# Redesigning a minibinder for DNA-3-methyladenine glycosylase II

The target was DNA-3-methyladenine glycosylase II.

Target sequence: MTQQPRYRVKRVYDAPDAADGRRVLVDRLWPRGISKQAAEIDEWAKDVTPSNELRKWFHADPQTRRAEFERKYRIELEQEVAREGLRRLRQQAAEGPLTLVTATKEPERSHVPVLVDELHETPRADRR

Starting minibinder: SVEDYVNTEDAKRDARWILKLGVQLVNHPGELTAQEKADKREIIRDYLEEYGPAFAAAFRKELAELVAQ

The predicted pose of the binder on its target:
């Protein structure tokens, strides 16, 4: 059976690569000094990013709030606007390579791993 | 914290960058497409909303320093 669509993750400051395919910015705030054209950003997907309130709460104490942040963010991703964004991104990834770009210094410690996990989830209420 | 952010180099860089976007909207609108104007307005709005009064104060301080030169 085929593997799930692959979602590449890169920092927005890394050079674009032809293999990136569609490049989607998944940060709530546009990164300082970044030109959409120069960074080859095809879409700014704010609808799948954590809310301002959640981000501010997390940043007040990231060392202790990581697990709760992930849980709260998954709940936000269940809201209709975010679900529509997830469906859109999954459709795009089925059409060709899709790369999530972020300004976060350490993407593996950001919201992006949670977003990737959710993008891999098939709607699975009744698998059979 | 927000108070720590306002006094950092990051806040100064953000304020200067947002100021440049605002200057383009006010002084050079004919050089921008409708979409570019909308994007710049959205970016400015997002930063002001994200950081609230503390960022607005940093922004006004940078603007005042720029005008005074």
């Amino acid at each position: 059976m085929t593997q799930q669509p692959r979602y590449r993750v890169k920092r927005v400051y890394d050079a674009p690569d032809a293999a990136d395919g569609r490049r989607v910015l998944v940060d709530r705030l546009w990164p300082r000094g970044i030109s959409k054209q120069a960074a080859e950003i095809d879409e700014w997907a704010k609808d799948v990013t954590p809310s301002n309130e959640l981000r501010k709460w997390f940043h007040a104490d990231p060392q202790t709030r990581r697990a709760e942040f992930e849980r709260k963010y998954r709940i936000e991703l269940e809201q209709e606007v975010a679900r529509e964004g997830l469906r859109r991104l999954r459709q795009q990834a089925a059409e060709g390579p899709l790369t999530l770009v972020t300004a976060t210094k350490e993407p593996e410690r950001s919201h992006v791993p949670v977003l990737v996990d959710e993008l891999h989830e098939t709607p699975r209420a009744d698998r059979r | 914290s927000v108070e720590d952010y306002v006094n950092t180099e990051d806040a100064k860089r953000d304020a200067r960058w947002i100021l440049k976007l605002g200057v383009q909207l006010v002084n050079h609108p004919g050089e921008l497409t409708a979409q570019e104007k909308a994007d710049k307005r959205e970016i400015i709005r997002d930063y002001l909303e994200e950081y609230g009064p503390a960022f607005a104060a940093a922004f006004r301080k940078e603007l005042a320093e720029l005008v005074a030169q």

All structures and binding effects described here were inferred by computation, not observed in an experiment.

## Round 1: E49W

Binder Glu49, on helix 2, only grazed the target's Asn52 and Lys56. Per the model, tryptophan here probably impaired recognition of the target. Trp49 found no lasting partner, and binder Trp17 lost contact with target Gly33, so the extra bulk may have disturbed the fit. The starting design remained the parent sequence, the one to beat.

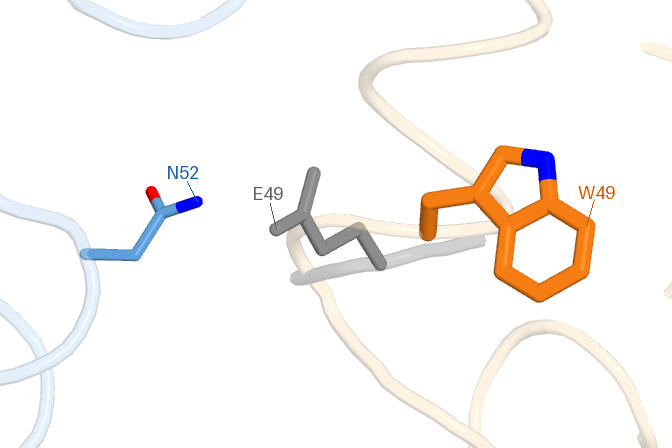
E49W near target Asn52, with the old side chain in gray, the new one in orange and the target in blue. Throughout, dashed lines are the polar contacts of just the one model drawn; the text counts only contacts that most of the models share.

## Round 2: Y51F

Binder Tyr51, on helix 2, rested against target Leu29, and phenylalanine removed its hydroxyl. The predicted verdict was an equivalent binder, and the change was not kept. Phe51 still met Leu29, suggesting that the ring alone sufficed.

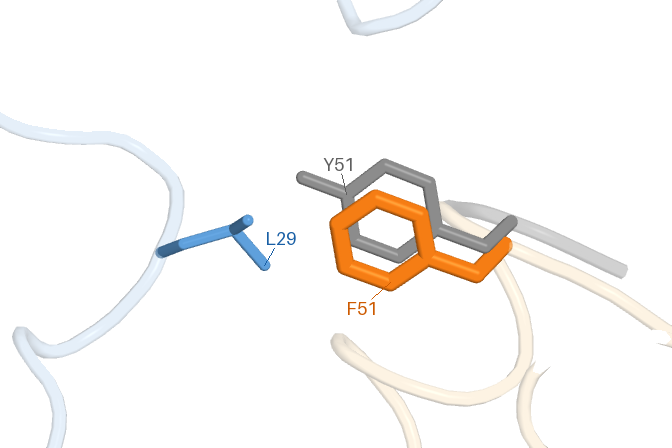
Y51F beside target Leu29.

## Round 3: W17Y

On helix 1, binder Trp17 lay across a target loop formed by Trp30, Pro31, Arg32 and Gly33. Tyrosine was predicted to be unfavorable for binding. The smaller ring reached only Arg32 and Gly33, probably covering too little of the loop, and tryptophan stayed.

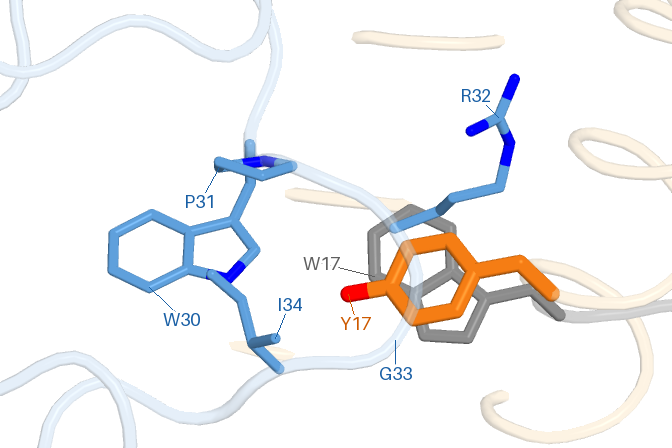
W17Y with target Trp30, Pro31, Arg32, Gly33 and Ile34.

## Round 4: D46K

Binder Asp46, on helix 2, formed a salt bridge with the target's Lys46. According to the model, reversing its charge probably impaired recognition severely. The binder adopted a different pose, its new lysine pairing with target Asp17 and touching target Ala19. Repulsion had likely replaced attraction at the original site.

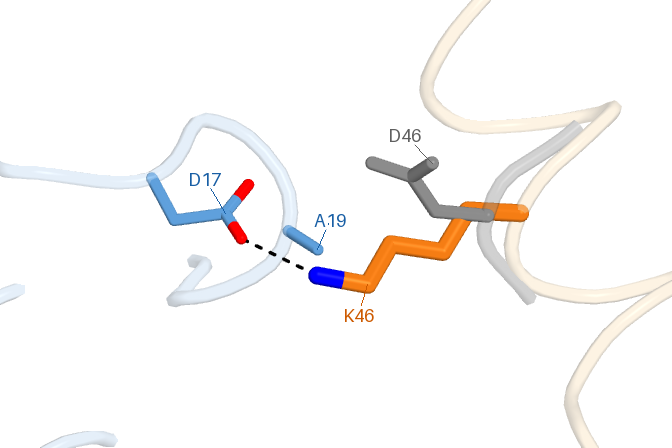
D46K with target Asp17 and Ala19, the old binder overlaid on the new pose.

## Round 5: D46T

Binder Asp46, still paired with target Lys46 in the parent sequence, next became threonine, which is polar but uncharged. The computed verdict was a greatly impaired binder. Thr46 hydrogen-bonded to target Lys46 and leaned on Trp44, but the pose shifted, separating binder Glu50 from target Arg55 and Lys56. A neutral hydrogen bond apparently could not replace the charge pair.

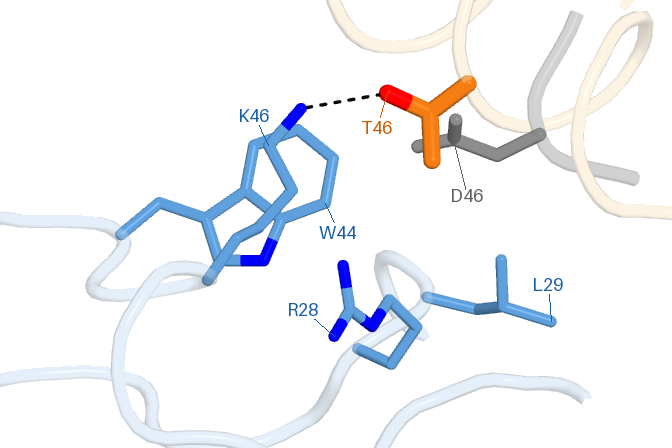
D46T among target Arg28, Leu29, Trp44 and Lys46.

## Round 6: D46A

Alanine removed the carboxylate that binder Asp46 offered to target Lys46. This was predicted to be strongly unfavorable for binding. No reliable pose emerged, suggesting that losing the acid was costly even without added bulk or positive charge.

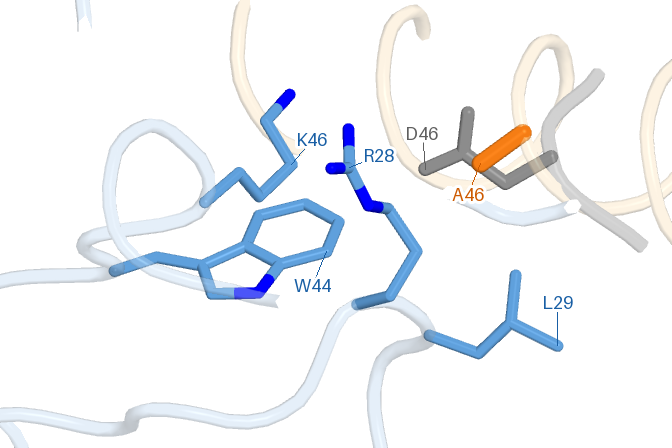
D46A with target Arg28, Leu29, Trp44 and Lys46.

## Round 7: D46V

Valine put a branched hydrocarbon where binder Asp46 met target Lys46. Per the model, it probably weakened recognition sharply. Again the binder could not be placed with confidence. Taken together, the replacements pointed to the salt bridge as an anchor, and the parent sequence retained Asp46.

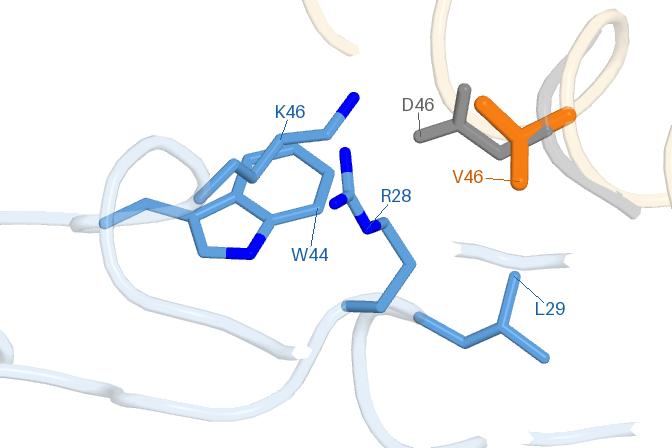
D46V overlaid on the earlier design's pose, with target Arg28, Leu29, Trp44 and Lys46.

## Round 8: E50Y

Binder Glu50, on helix 2, touched target Leu29, formed a salt bridge with Arg55 and made a backbone hydrogen bond to Lys56. For tyrosine, the predicted verdict was an improved binder, which became the parent sequence.

Tyr50 gave up the salt bridge but kept the backbone bond and nestled against target Leu29, Asn52, Arg55 and Lys56. Arginine and lysine have long hydrocarbon stems on which a ring can rest, and the broader packing probably outweighed the lost charge pair.

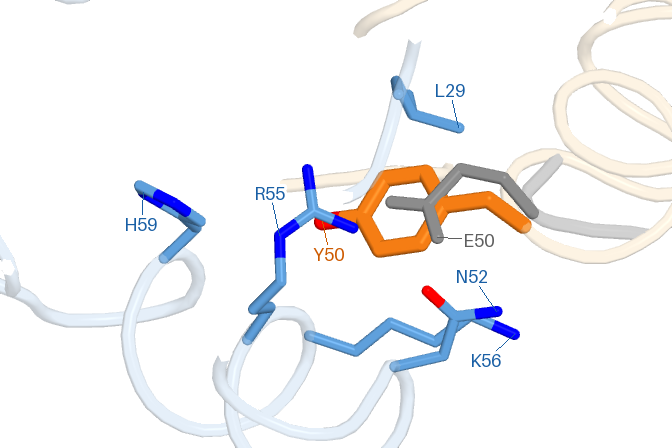
E50Y among target Leu29, Asn52, Arg55, Lys56 and His59.

## Round 9: Y50K

Lysine replaced the binder's new Tyr50, which lay against target Leu29, Asn52, Arg55 and Lys56. The change was computed to be highly unfavorable for binding. It gave no dependable pose, plausibly because it both removed the ring and brought positive charge toward Arg55 and Lys56. Tyr50 stayed.

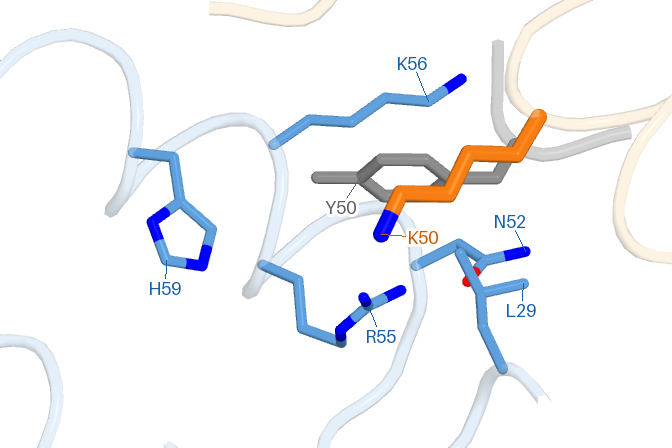
Y50K overlaid on the earlier design's pose, with target Leu29, Asn52, Arg55, Lys56 and His59.

## Round 10: D14N

Binder Asp14, on helix 1, formed a salt bridge with target Arg32. In the model, asparagine probably impaired recognition. It still hydrogen-bonded to Arg32, while binder Trp17 slipped off target Gly33. Since aspartate and asparagine are so alike in shape, the missing charge was the likely cause.

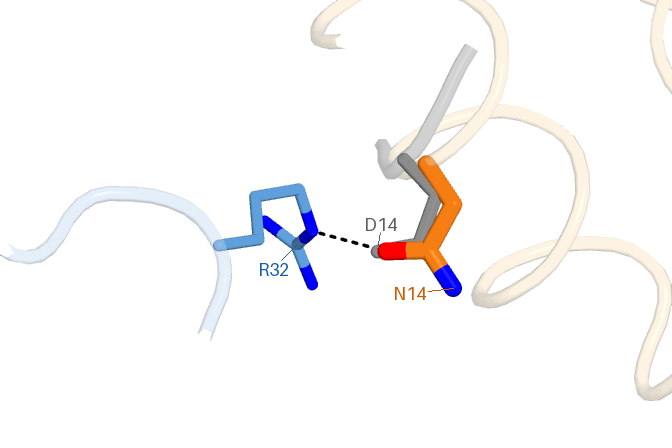
D14N beside target Arg32.

## Round 11: E49Q

Glutamine neutralized binder Glu49, which brushed target Asn52 and Lys56. The modelled verdict was an equivalent binder, leaving the parent sequence unchanged. Gln49 skimmed Lys56, and a hydrogen bond appeared between binder Glu36 and target Gln37. The charge at this marginal position seemed dispensable.

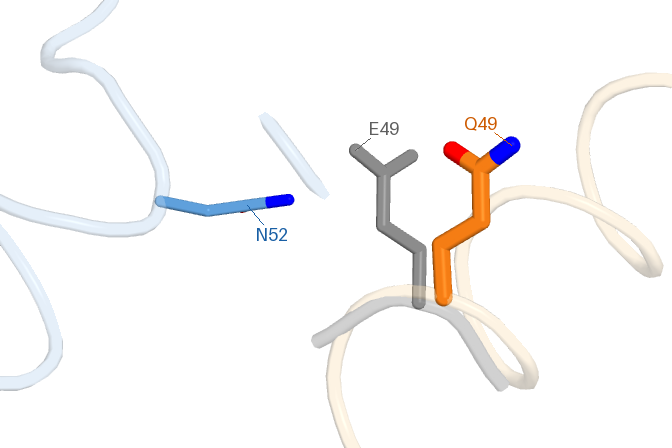
E49Q near target Asn52.

## Round 12: N7D

Binder Asn7 sat in a loop without any persistent target contact. Aspartate was predicted to be favorable for binding and joined Tyr50 in the parent sequence.

Asp7 had no steady partner either. Elsewhere, binder Asp39 gained packing and a salt bridge with target Lys36, while binder Ile43 left target Trp44. Extra negative charge may have suited this positively charged surface from a distance, but no direct contact explained the gain.

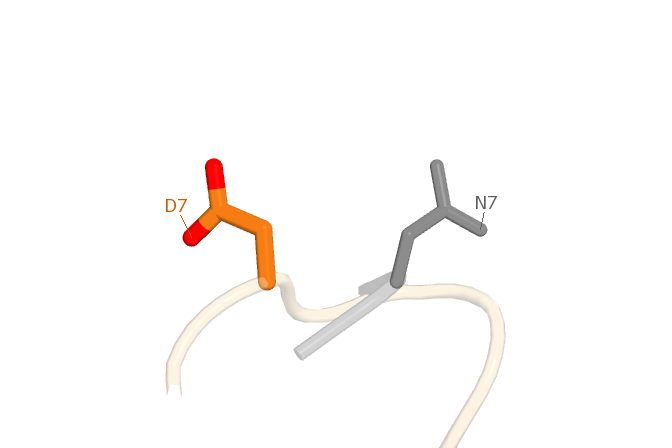
N7D, the old binder overlaid on the new pose, with no target residue near enough to draw.

## Round 13: E42K

Binder Glu42, on helix 2, rested on target Trp44 and formed a salt bridge with target Lys46. Per the model, lysine probably impaired recognition. It preserved the Trp44 contact but set a positive charge beside Lys46, and binder Asp39 parted from target Lys36. Repulsion was the likely culprit, and the change was dropped.

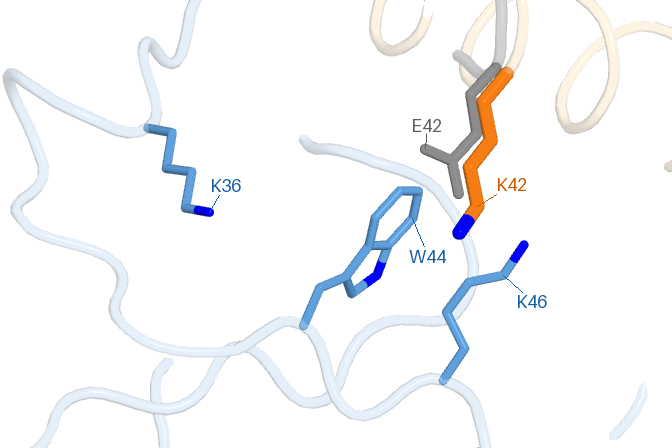
E42K with target Lys36, Trp44 and Lys46.

## Round 14: Y47Q

Binder Tyr47, on helix 2, pressed against target Leu29 and hydrogen-bonded to the backbone of Trp30. With glutamine, the predicted verdict was an impaired binder. Gln47 scarcely reached either residue, and binder Trp17 lost its hold on target Pro31 and Gly33. Tyrosine's rigid ring probably supplied both packing and the reach for that hydrogen bond.

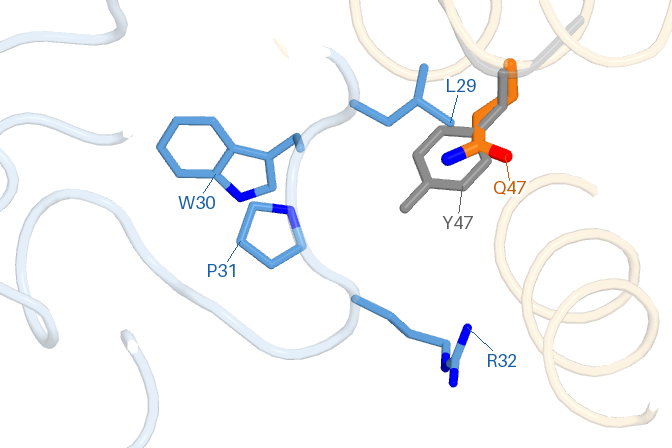
Y47Q with target Leu29, Trp30, Pro31 and Arg32.

## Round 15: A54E

Binder Ala54, on helix 3, had no consistent contact with the target. Glutamate was computed to be neutral for binding and was not adopted. It found no partner either, suggesting that added negative charge did not help everywhere.

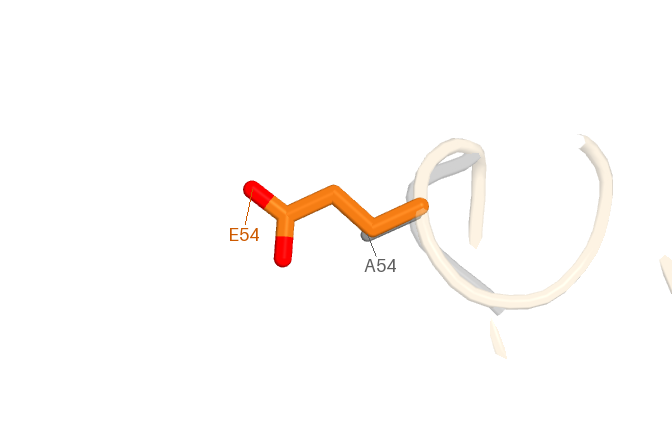
A54E, with no target residue close enough to show.

## Round 16: E42R

Arginine replaced binder Glu42, the partner of target Trp44 and Lys46. The model indicated that this probably impaired recognition. Like lysine, arginine stayed on Trp44 but faced Lys46 with a like charge, and binder Asp39 again lost target Lys36. The shared positive charge seemed to be the problem, and Glu42 remained.

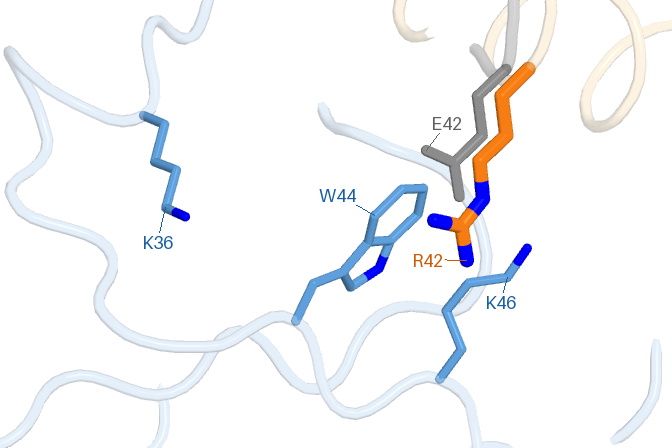
E42R with target Lys36, Trp44 and Lys46.

## Round 17: D14W

Binder Asp14, paired with target Arg32, became a bulky tryptophan. The computed verdict was a severely impaired binder. Trp14 only grazed Arg32. Binder Ile43 regained target Trp44, but Trp17 and Asp39 lost packing against target Gly33 and Lys36, respectively. Unlike asparagine, tryptophan did not even keep a hydrogen bond to Arg32, which may explain the larger penalty.

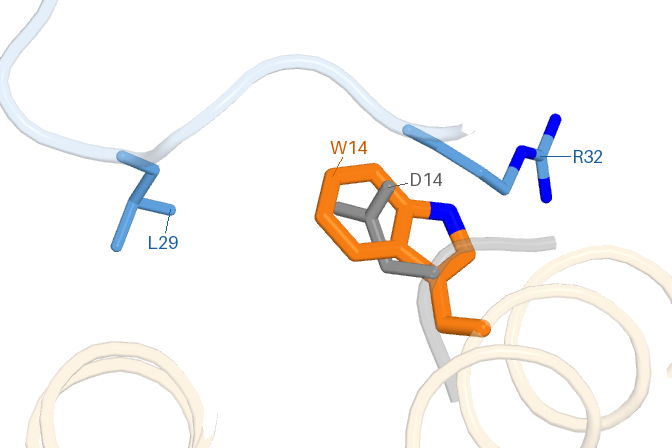
D14W near target Leu29 and Arg32.

## Round 18: E49Q

Glutamine was tried again in the parent sequence carrying Asp7, where binder Glu49 lightly touched target Asn52. The change was predicted to be neutral for binding and was not kept. Gln49 made the same faint contact. Binder Ile43 picked up target Trp44 while Trp17 and Asp39 lost some packing, with no evident net effect.

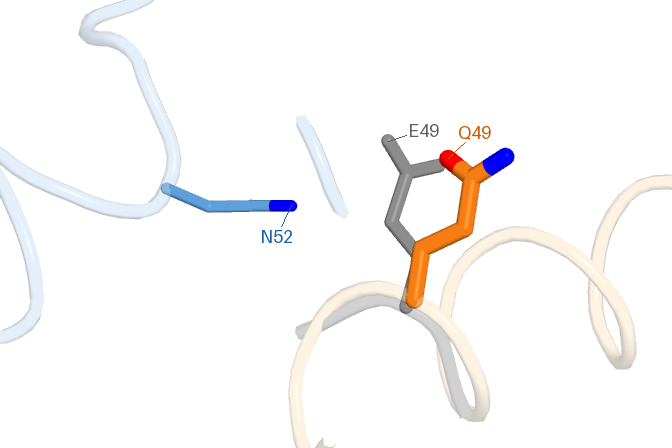
E49Q beside target Asn52.

## What this target wants from a binder

The best design carried N7D/E50Y. It was predicted to bind far better than the starting design, with a confidently modelled interface.

Final sequence: SVEDYVDTEDAKRDARWILKLGVQLVNHPGELTAQEKADKREIIRDYLEYYGPAFAAAFRKELAELVAQ

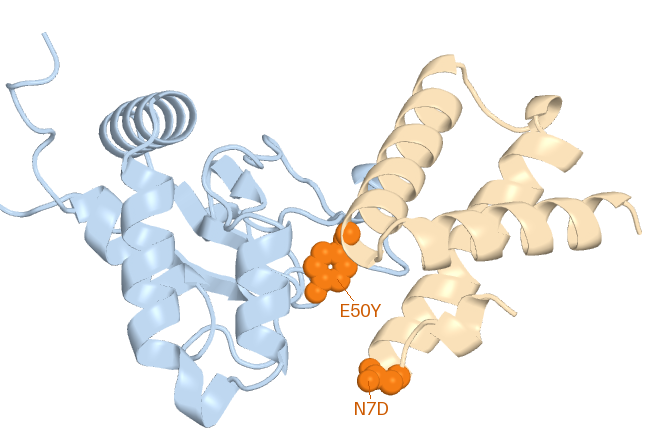
The final complex, with the target in pale blue, the binder in pale orange and the N7D/E50Y side chains as orange spheres.

The predictions favored acids facing the target's basic residues. Binder Asp46, which tolerated none of the replacements tried, joined Glu42 in pairing with target Lys46, while Asp14 paired with target Arg32. In the final model, binder Asp10 also bridged to target Arg32 and Lys105, and Asp39 to target Lys36, though neither position was varied. Aspartate was preferred at loop position 7 despite making no steady contact.

They also favored large aromatic side chains on the binder: Trp17 over the target's Pro31 to Gly33, Tyr47 against target Leu29 and the Trp30 backbone, and Tyr50 across target Leu29, Asn52, Arg55 and Lys56. In the final model, Tyr50 hydrogen-bonded to Arg55 as well.

Glutamine at binder position 49, phenylalanine at 51 and glutamate at 54 made little predicted difference. The changes to avoid, by these predictions, were positive charge at 42, 46 or 50, loss of the acid at 14 or 46, smaller side chains at 17 or 47, and tryptophan at 49.